User: The target is a disulfide oxidoreductase from Bacillaceae, possibly one domain of it: MSSSISFRIYGAEEKCASCVHLPTAKETSEWLEAALVRKFPNSRLQFQYIDIEQTLISEEDQRYAEAIKEEEYFYPLVVLNGEVVGEGNPNLKEITKKVESLTTQSAN
The starting design is a 90-residue minibinder: GPAEARREAAKQYIKSEVMRLMKAELDRLTADRPPPSRPTRNYMMMQLLGYVEELIDRVPDPEENPDAVVAEIAAKAAPRLAEIVDAVLN

Here is the predicted structure of the unmutated complex.
Amino acid sequence: MSSSISFRIYGAEEKCASCVHLPTAKETSEWLEAALVRKFPNSRLQFQYIDIEQTLISEEDQRYAEAIKEEEYFYPLVVLNGEVVGEGNPNLKEITKKVESLTTQSAN
Amino acid sequence: GPAEARREAAKQYIKSEVMRLMKAELDRLTADRPPPSRPTRNYMMMQLLGYVEELIDRVPDPEENPDAVVAEIAAKAAPRLAEIVDAVLN
């Protein structure tokens, strides 16, 4: 049974005037997905973008959305298999290392 | 290994504690005006987080005395946050 590699990326739609030059949280999610899929073409990576202002069903999503609203984390928040691996301006190199670790475990 | 895991845990603890202190500092710096919107607060704190992470990465053995590191970095982060607030809100 192969290990699943699941990204959940949390963000908000509301914009600030000082941020118009920055990608939105959803745009960041799209860039991360594209970059990671390209780096791992033989892995089944799953991605879901989650708007923290929507009604959320999953306990995990509710917990992370609440953490962002309480400013324990800053969005975009990148969660890989239940582990926070990025926030604000996520680091692609560090996230790549985490995915590499998971694919190496699966290869056993 | 276990030593690397302890170092990473110390870095996450320091980051979390510094940012908690800076959340309180942001509240204090903006107390004389309507509260900034969530996206504006997130932007300001995101900018500060980049600086804080740079400072943490320069600490050679953060696990030895992480609370001392928190205090040192918070002292540097507070004036940087004030600069960010001024640039964004004024």
Where do they meet?

Expert: Mostly on the target's loops. The structures here are predicted, and every judgment of binding is computed from them rather than measured.

On binder helix 1, Lys15 forms a salt bridge with target Glu87, Met19 rests on target Phe74, and Lys23 hydrogen-bonds to the backbone of target Glu70. On helix 2, Arg38 and Arg41 pair with target Glu53 and Glu71, while Pro39 and Tyr43 cover the target loop carrying Cys16 and Cys19. Binder Asn42 hydrogen-bonds to the backbone of target Tyr75, and binder Met45, Met46 and Leu49 lie against target Phe74, Gly88 and Glu87, respectively.

User: Call the best design at each step the parent. What do the binder swaps Lys23→Arg and Met45→Val do?

Expert: They are predicted to impair binding greatly, so the start remains the parent. The variant cannot be placed reliably on the target. Short, branched valine may fail to reach target Phe74, and arginine may disturb the bond to target Glu70, but both reasons are inferences.

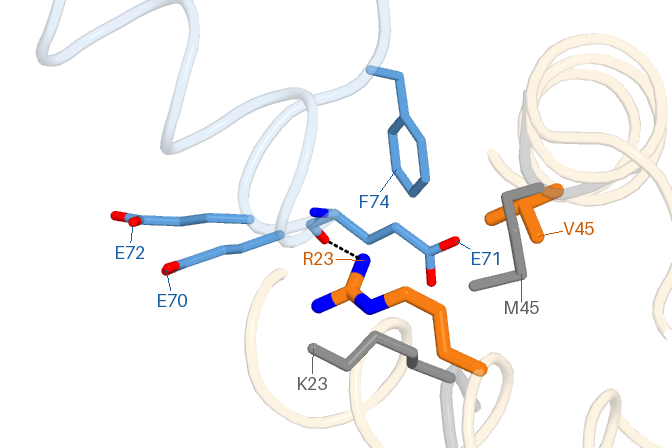
Lys23→Arg and Met45→Val, old side chains gray and new ones orange, with target Glu70, Glu71 and Phe74 in blue. Throughout, dashed lines are the polar contacts of just the one model drawn; a bond that most other predictions lack is treated as absent in the text.

User: What about Gln12→Arg with Pro39→Ala?

Expert: This variant is predicted to improve binding and becomes the parent. Position 12, on helix 1, makes no lasting target contact before or after. Ala39 keeps proline's contacts with target Glu14 and Cys16 but loses target Lys15. Alanine may suit helix 2 better, though neither swap can be credited alone.

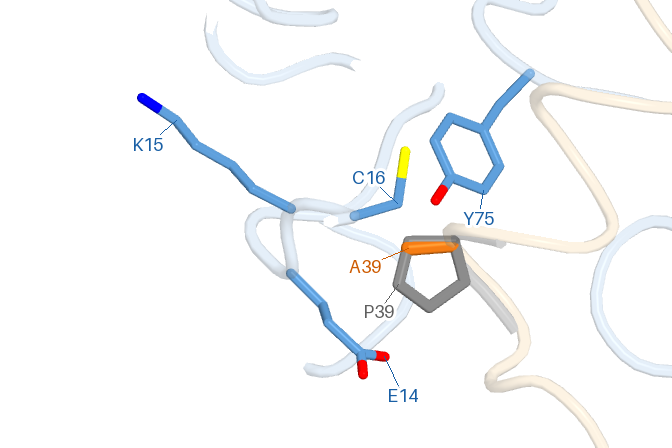
Pro39→Ala beside target Glu14, Lys15 and Cys16.

User: And Ala39→Pro with Tyr43→His?

Expert: The pair is predicted to impair binding and is dropped. Proline regains target Lys15, and histidine touches target Cys16, Cys19 and Leu22 as tyrosine does. However, Val88 on binder helix 3 loses its backbone hydrogen bond to target Ser18, suggesting a poorer fit along this loop.

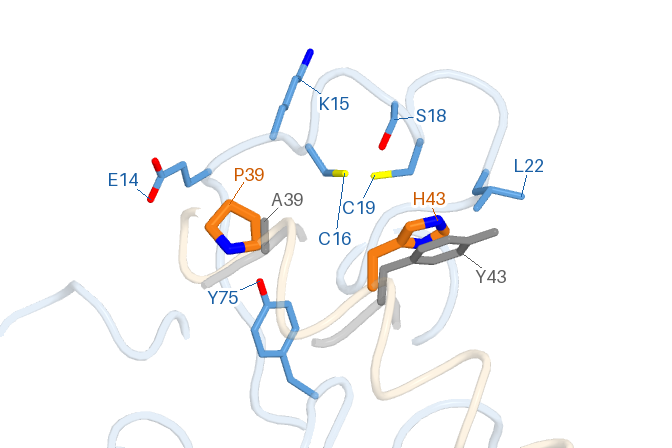
Ala39→Pro and Tyr43→His with target Cys16, Ser18, Cys19 and Leu22.

User: How do Lys23→Arg and Leu49→Met fare?

Expert: They are predicted to impair binding, so the parent stays. Arg23 bonds to the target backbone at Glu71 instead of Glu70. Met49 keeps target Glu87 and also reaches Phe74. The added packing perhaps fails to repay the shifted bond or methionine's greater flexibility.

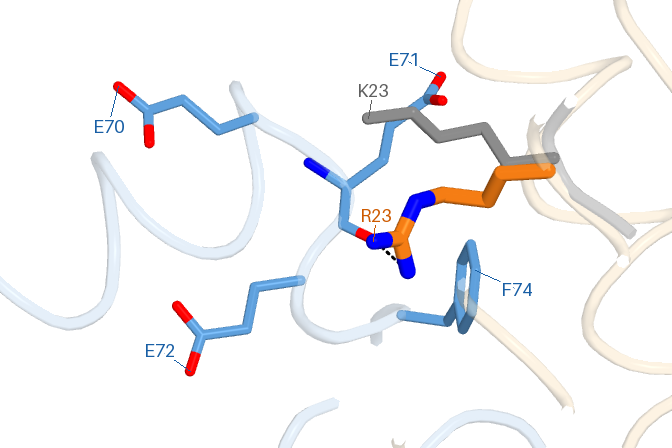
Lys23→Arg near target Glu70, Glu71 and Glu72.

User: What happens with Lys15→Gly and Met19→Ile?

Expert: This variant is also predicted to impair binding and is set aside. Glycine gives up the salt bridge to target Glu87 and may loosen helix 1. Isoleucine, like the parent's methionine, only grazes target Phe74. Binder Lys23 moves its bond from target Glu70 to Glu71 and gains contact with Phe74.

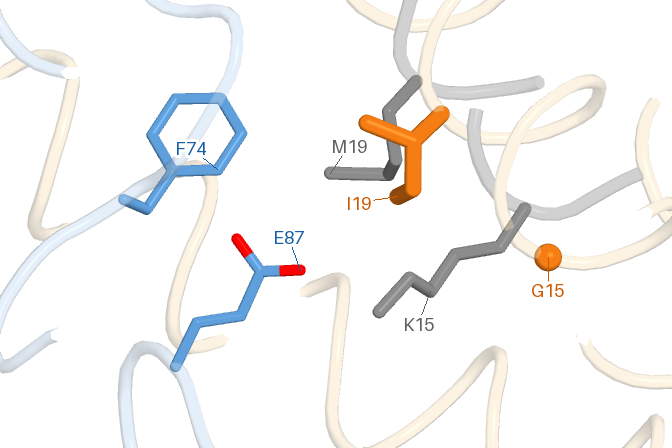
Lys15→Gly and Met19→Ile with target Phe74 and Glu87.

User: And Lys15→Arg with Ala39→Pro?

Expert: Together they are predicted to impair binding severely, and neither is kept. Arginine preserves the bridge to target Glu87, and proline adds target Lys15. Elsewhere, binder Tyr43 loses target Cys16, and binder Lys23 again switches to target Glu71. Proline may shift helix 2, but these modest changes hardly explain so large a drop.

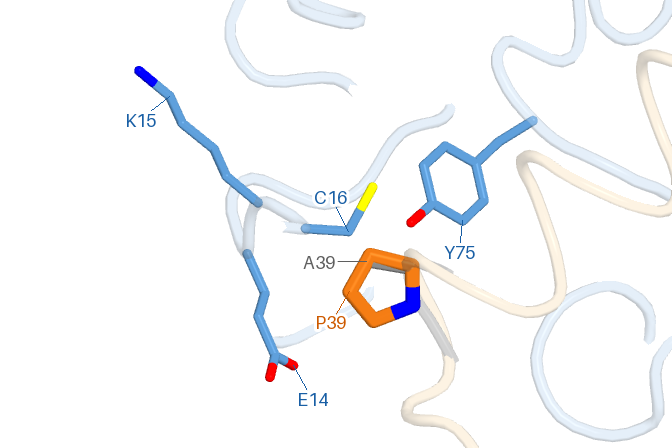
Ala39→Pro beside target Glu14, Lys15 and Cys16.

User: What do Arg38→Val and Met46→Arg do?

Expert: They are predicted to impair binding greatly, leaving the parent unchanged. Val38 loses the salt bridge to target Glu53 and just brushes Tyr75. Arg46 keeps methionine's contact with target Gly88, reaches Pro76, and adds hydrogen bonds to target Pro23, Gly88 and Asn89. Binder Ala39 loses target Cys16. The new bonds may not offset a lost bridge and the cost of confining a bulky, charged group.

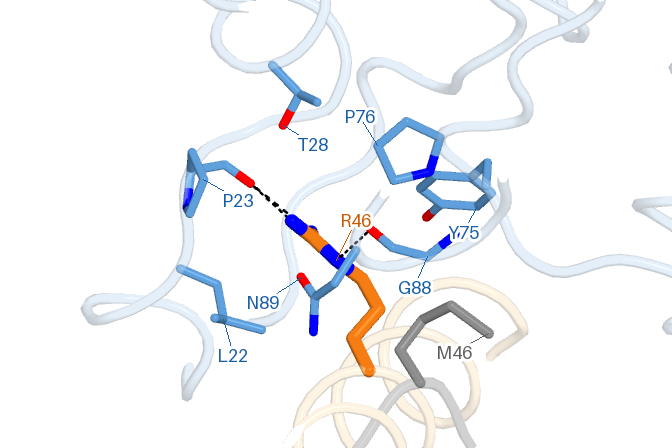
Met46→Arg among target Pro23, Pro76, Gly88 and Asn89.

User: How about Ala39→Gln with Leu49→Glu?

Expert: This combination is predicted to impair binding sharply and is discarded. No dependable complex emerges. Glutamate would put a negative charge where leucine lies against acidic target Glu87, and glutamine might crowd target Glu14 and Cys16.

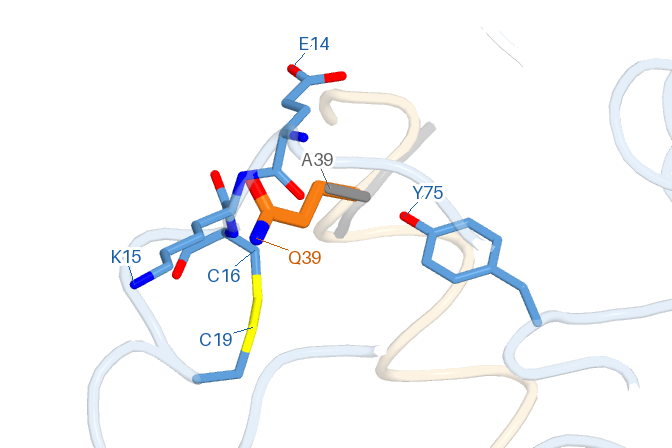
Ala39→Gln, overlaid on the parent's pose, near target Glu14 and Cys16.

User: And Lys15→Thr with Arg41→Pro?

Expert: The parent stays, as these swaps are predicted to impair binding greatly. The variant's placement is uncertain, but it lacks the positive partners of target Glu87 and Glu71. Proline, with no backbone NH to donate, could also distort helix 2.

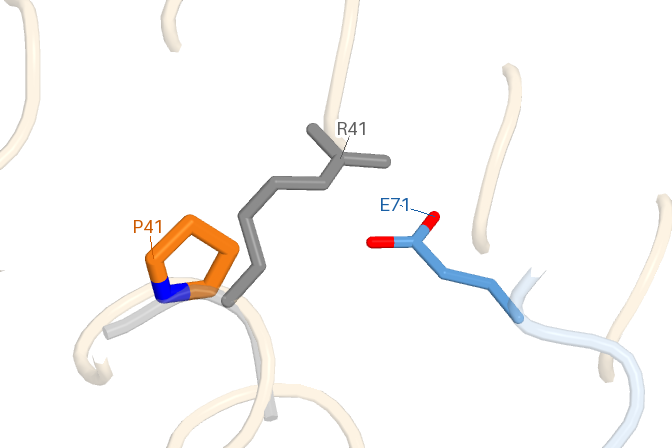
Arg41→Pro, overlaid on the parent's pose, beside target Glu71.

User: What comes of Tyr43→Ile with Leu49→Glu?

Expert: The variant is predicted to impair binding severely and is dropped. Its contacts cannot be read with confidence. Isoleucine removes the ring covering target Cys16, Cys19 and Leu22, while glutamate again risks repulsion from target Glu87.

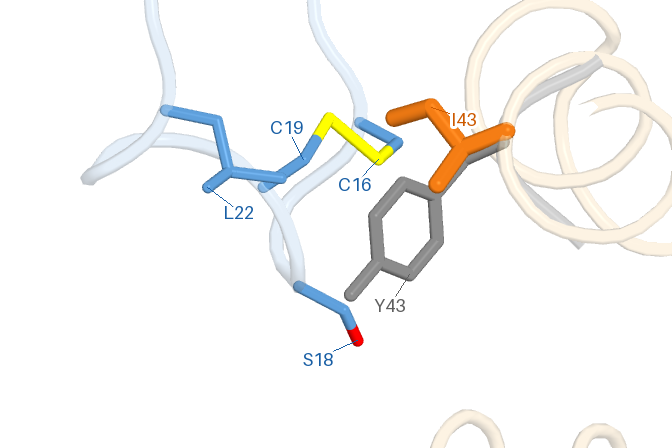
Tyr43→Ile, overlaid on the parent's pose, with target Cys16, Cys19 and Leu22.

User: What about Met19→Leu and Asn42→Trp?

Expert: They are predicted to impair binding and are not carried forward. Leu19 meets target Phe74 more fully. Trp42 keeps the hydrogen bond to target Tyr75 but trades Phe74 for Leu22. Binder Leu49 slips from target Glu87 to Phe74, and binder Val88 loses target Ser18, so the large indole may be displacing its neighbours.

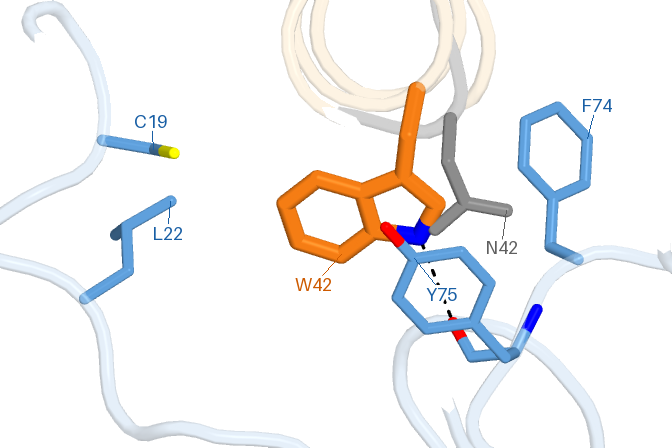
Asn42→Trp among target Leu22, Phe74 and Tyr75.

User: And Lys15→Arg, Arg38→Glu and Arg41→Gln together?

Expert: The trio is predicted to impair binding greatly, so the parent holds. With no trustworthy arrangement to inspect, charge is a plausible cause: Glu38 would face target Glu53 with a like charge, and neutral Gln41 cannot form a salt bridge with target Glu71.

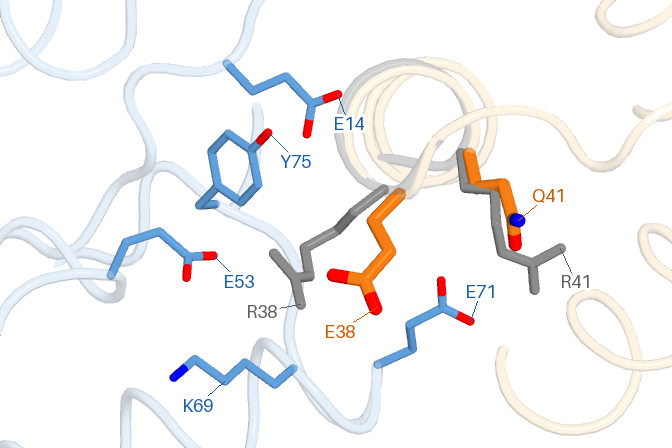
Arg38→Glu and Arg41→Gln, overlaid on the parent's pose, with target Glu53 and Glu71.

User: How do Ala39→Leu and Val88→Ser fare?

Expert: These are predicted to impair binding sharply, and both are dropped. The binder finds no convincing position. Leucine may be too large beside target Glu14 and Cys16. Serine could in principle keep valine's backbone bond to target Ser18, but might hold helix 3 less steadily.

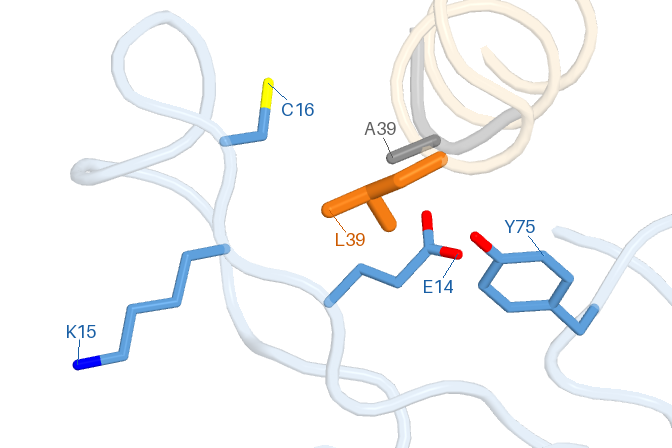
Ala39→Leu near target Glu14, Lys15 and Cys16.

User: What do Lys15→Arg and Met46→Ala do?

Expert: They are predicted to improve binding, giving a new parent. Arg15 maintains the bridge to target Glu87. Ala46 still lies against target Gly88, and its backbone gains a hydrogen bond to target Asn89. A small side chain may let helix 2 settle closer to that loop, although arginine's share cannot be separated.

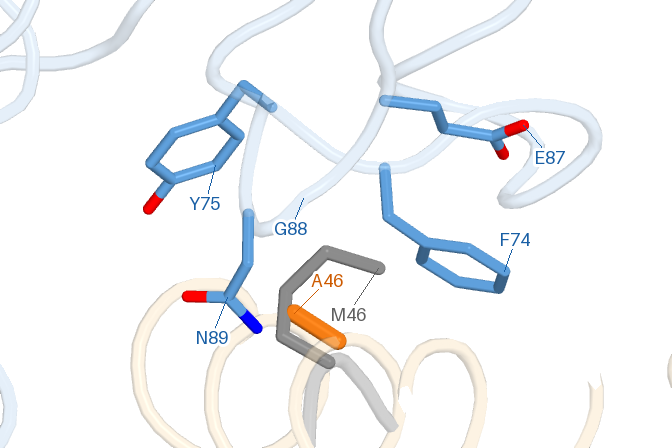
Met46→Ala beside target Glu87, Gly88 and Asn89.

User: And Asn42→Leu with Tyr43→Arg?

Expert: This pair is predicted to impair binding greatly and is set aside. The modelled complex is unreliable. Leucine's side chain cannot reproduce asparagine's hydrogen bond to target Tyr75, and charged arginine probably suits the nonpolar target patch of Cys16, Cys19 and Leu22 less than a ring does.

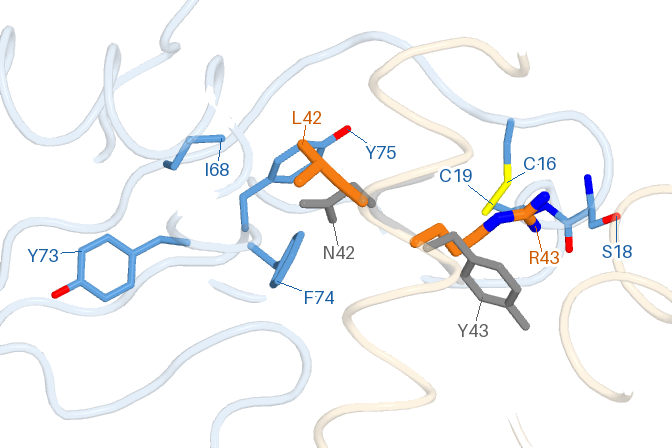
Asn42→Leu and Tyr43→Arg, overlaid on the parent's pose, with target Cys16, Cys19, Phe74 and Tyr75.

User: What about Tyr43→His, Leu48→Ala and Gly50→Glu?

Expert: The variant is predicted to improve binding, and all three helix 2 swaps enter the parent. His43 keeps target Cys16 and Cys19 but loses Leu22. Position 48 has no persistent target contact either way, while Glu50 newly skims target Asn89. On helix 1, Arg15 gains a bond to the backbone of target Glu72, and Met19 settles against target Phe74. Replacing glycine may steady helix 2, but no swap is isolated, and histidine also appears in an earlier losing variant.

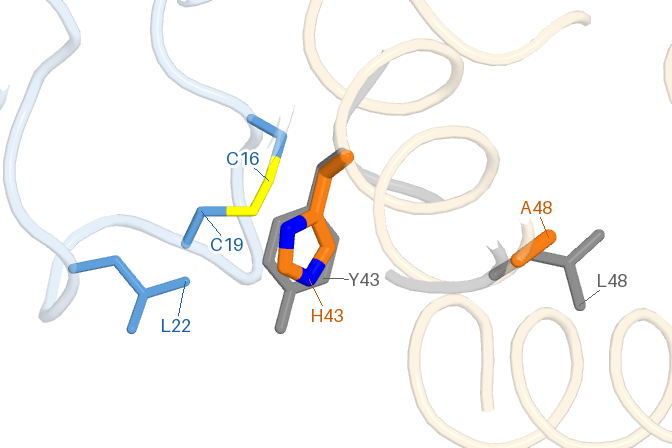
Tyr43→His and Leu48→Ala with target Cys16, Cys19 and Leu22.

User: How do His43→Asn and Leu49→Arg fare?

Expert: They are predicted to impair binding severely, so the parent stays. Asn43 retains target Cys19 but loses Cys16. Where leucine simply rests on target Glu87, Arg49 forms a salt bridge, also bonding to target Glu72 and touching Phe74. Yet binder Arg15 loses both its bonds, so the new arginine seems to take over existing partners. Binder Ala46 also shifts from target Gly88 to Phe74.

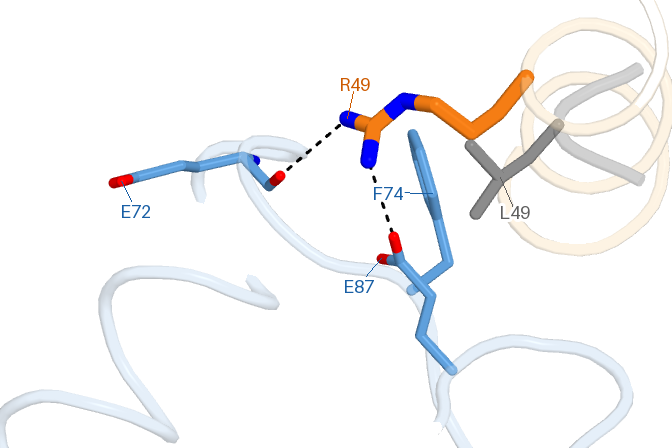
Leu49→Arg with target Glu72, Phe74 and Glu87.

User: And Arg38→Tyr, Asn42→His and Glu50→Ala?

Expert: Together they are predicted to impair binding greatly and are discarded. No clear docking results. In this parent Arg38 lies against target Lys69, and Asn42 fits against target Phe74 and Tyr75; rigid rings may fit these places poorly. Alanine would probably also lose the light touch on target Asn89.

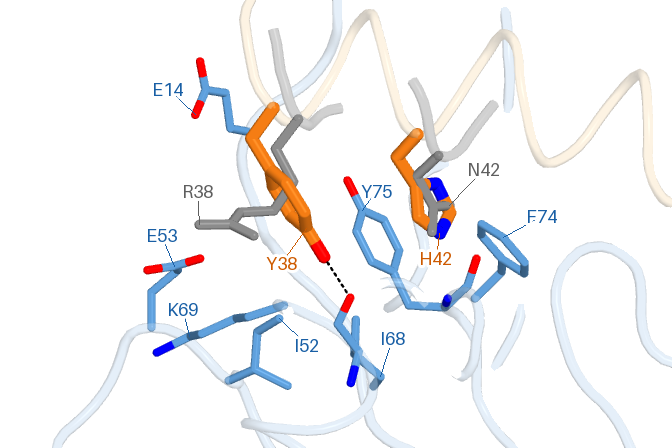
Arg38→Tyr and Asn42→His near target Glu53, Lys69, Phe74 and Tyr75.

User: What happens with Arg15→Lys and Asn42→Val?

Expert: The swaps are predicted to impair binding sharply, and the parent is retained. Lysine keeps the bridge to target Glu87 but loses the bond to Glu72. Valine still touches target Phe74 and Tyr75, without asparagine's hydrogen bond. Binder Met19 and Val88 also lose target Phe74 and Ser18, suggesting that bonds to the target backbone help align the wider interface.

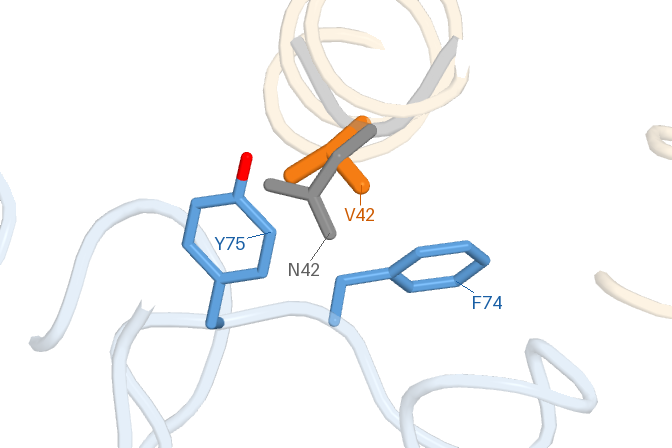
Asn42→Val against target Phe74 and Tyr75.

User: Which design is best overall?

Expert: The best is the current parent: GPAEARREAAKRYIRSEVMRLMKAELDRLTADRPPPSRATRNHMMAQALEYVEELIDRVPDPEENPDAVVAEIAAKAAPRLAEIVDAVLN

It carries Gln12→Arg, Lys15→Arg, Pro39→Ala, Tyr43→His, Met46→Ala, Leu48→Ala and Gly50→Glu. Together these are predicted to improve binding greatly over the start, with a confidently modelled interface.

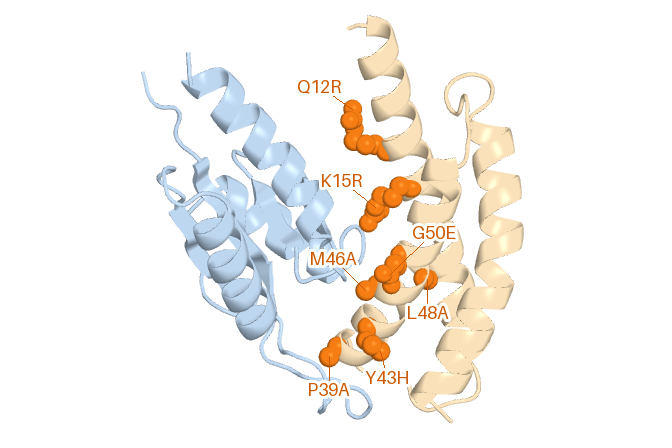
The whole final complex, target pale blue and binder pale orange, with side chains that differ from the start as orange spheres.

User: What does this target want from a binder?

Expert: The predictions favor positive side chains facing its glutamates: binder Arg15 at target Glu87 and the Glu72 backbone, Lys23 at the target's Glu70 backbone, and Arg41 at target Glu71. They also favor keeping binder Arg38, which ends up against target Lys69.

At the centre, they favor compact, polar Asn42 bonding to target Tyr75, with nonpolar Met19 and Met45 on target Phe74 and Leu49 alongside target Glu87. Small alanines at binder positions 39 and 46 appear to suit the target loops around Cys16 and Gly88. A ring at 43, histidine or tyrosine, covers the target cysteines, while the backbone of binder Val88 holds target Ser18.

Since the swaps come in groups, these preferences are inferences. The predictions disfavor removing the positive charges, placing either charge at 49, adding bulk at 39 or 46, replacing Asn42, and introducing proline or glycine into the contacting helices. Extra contacts do not look worthwhile when they displace existing ones.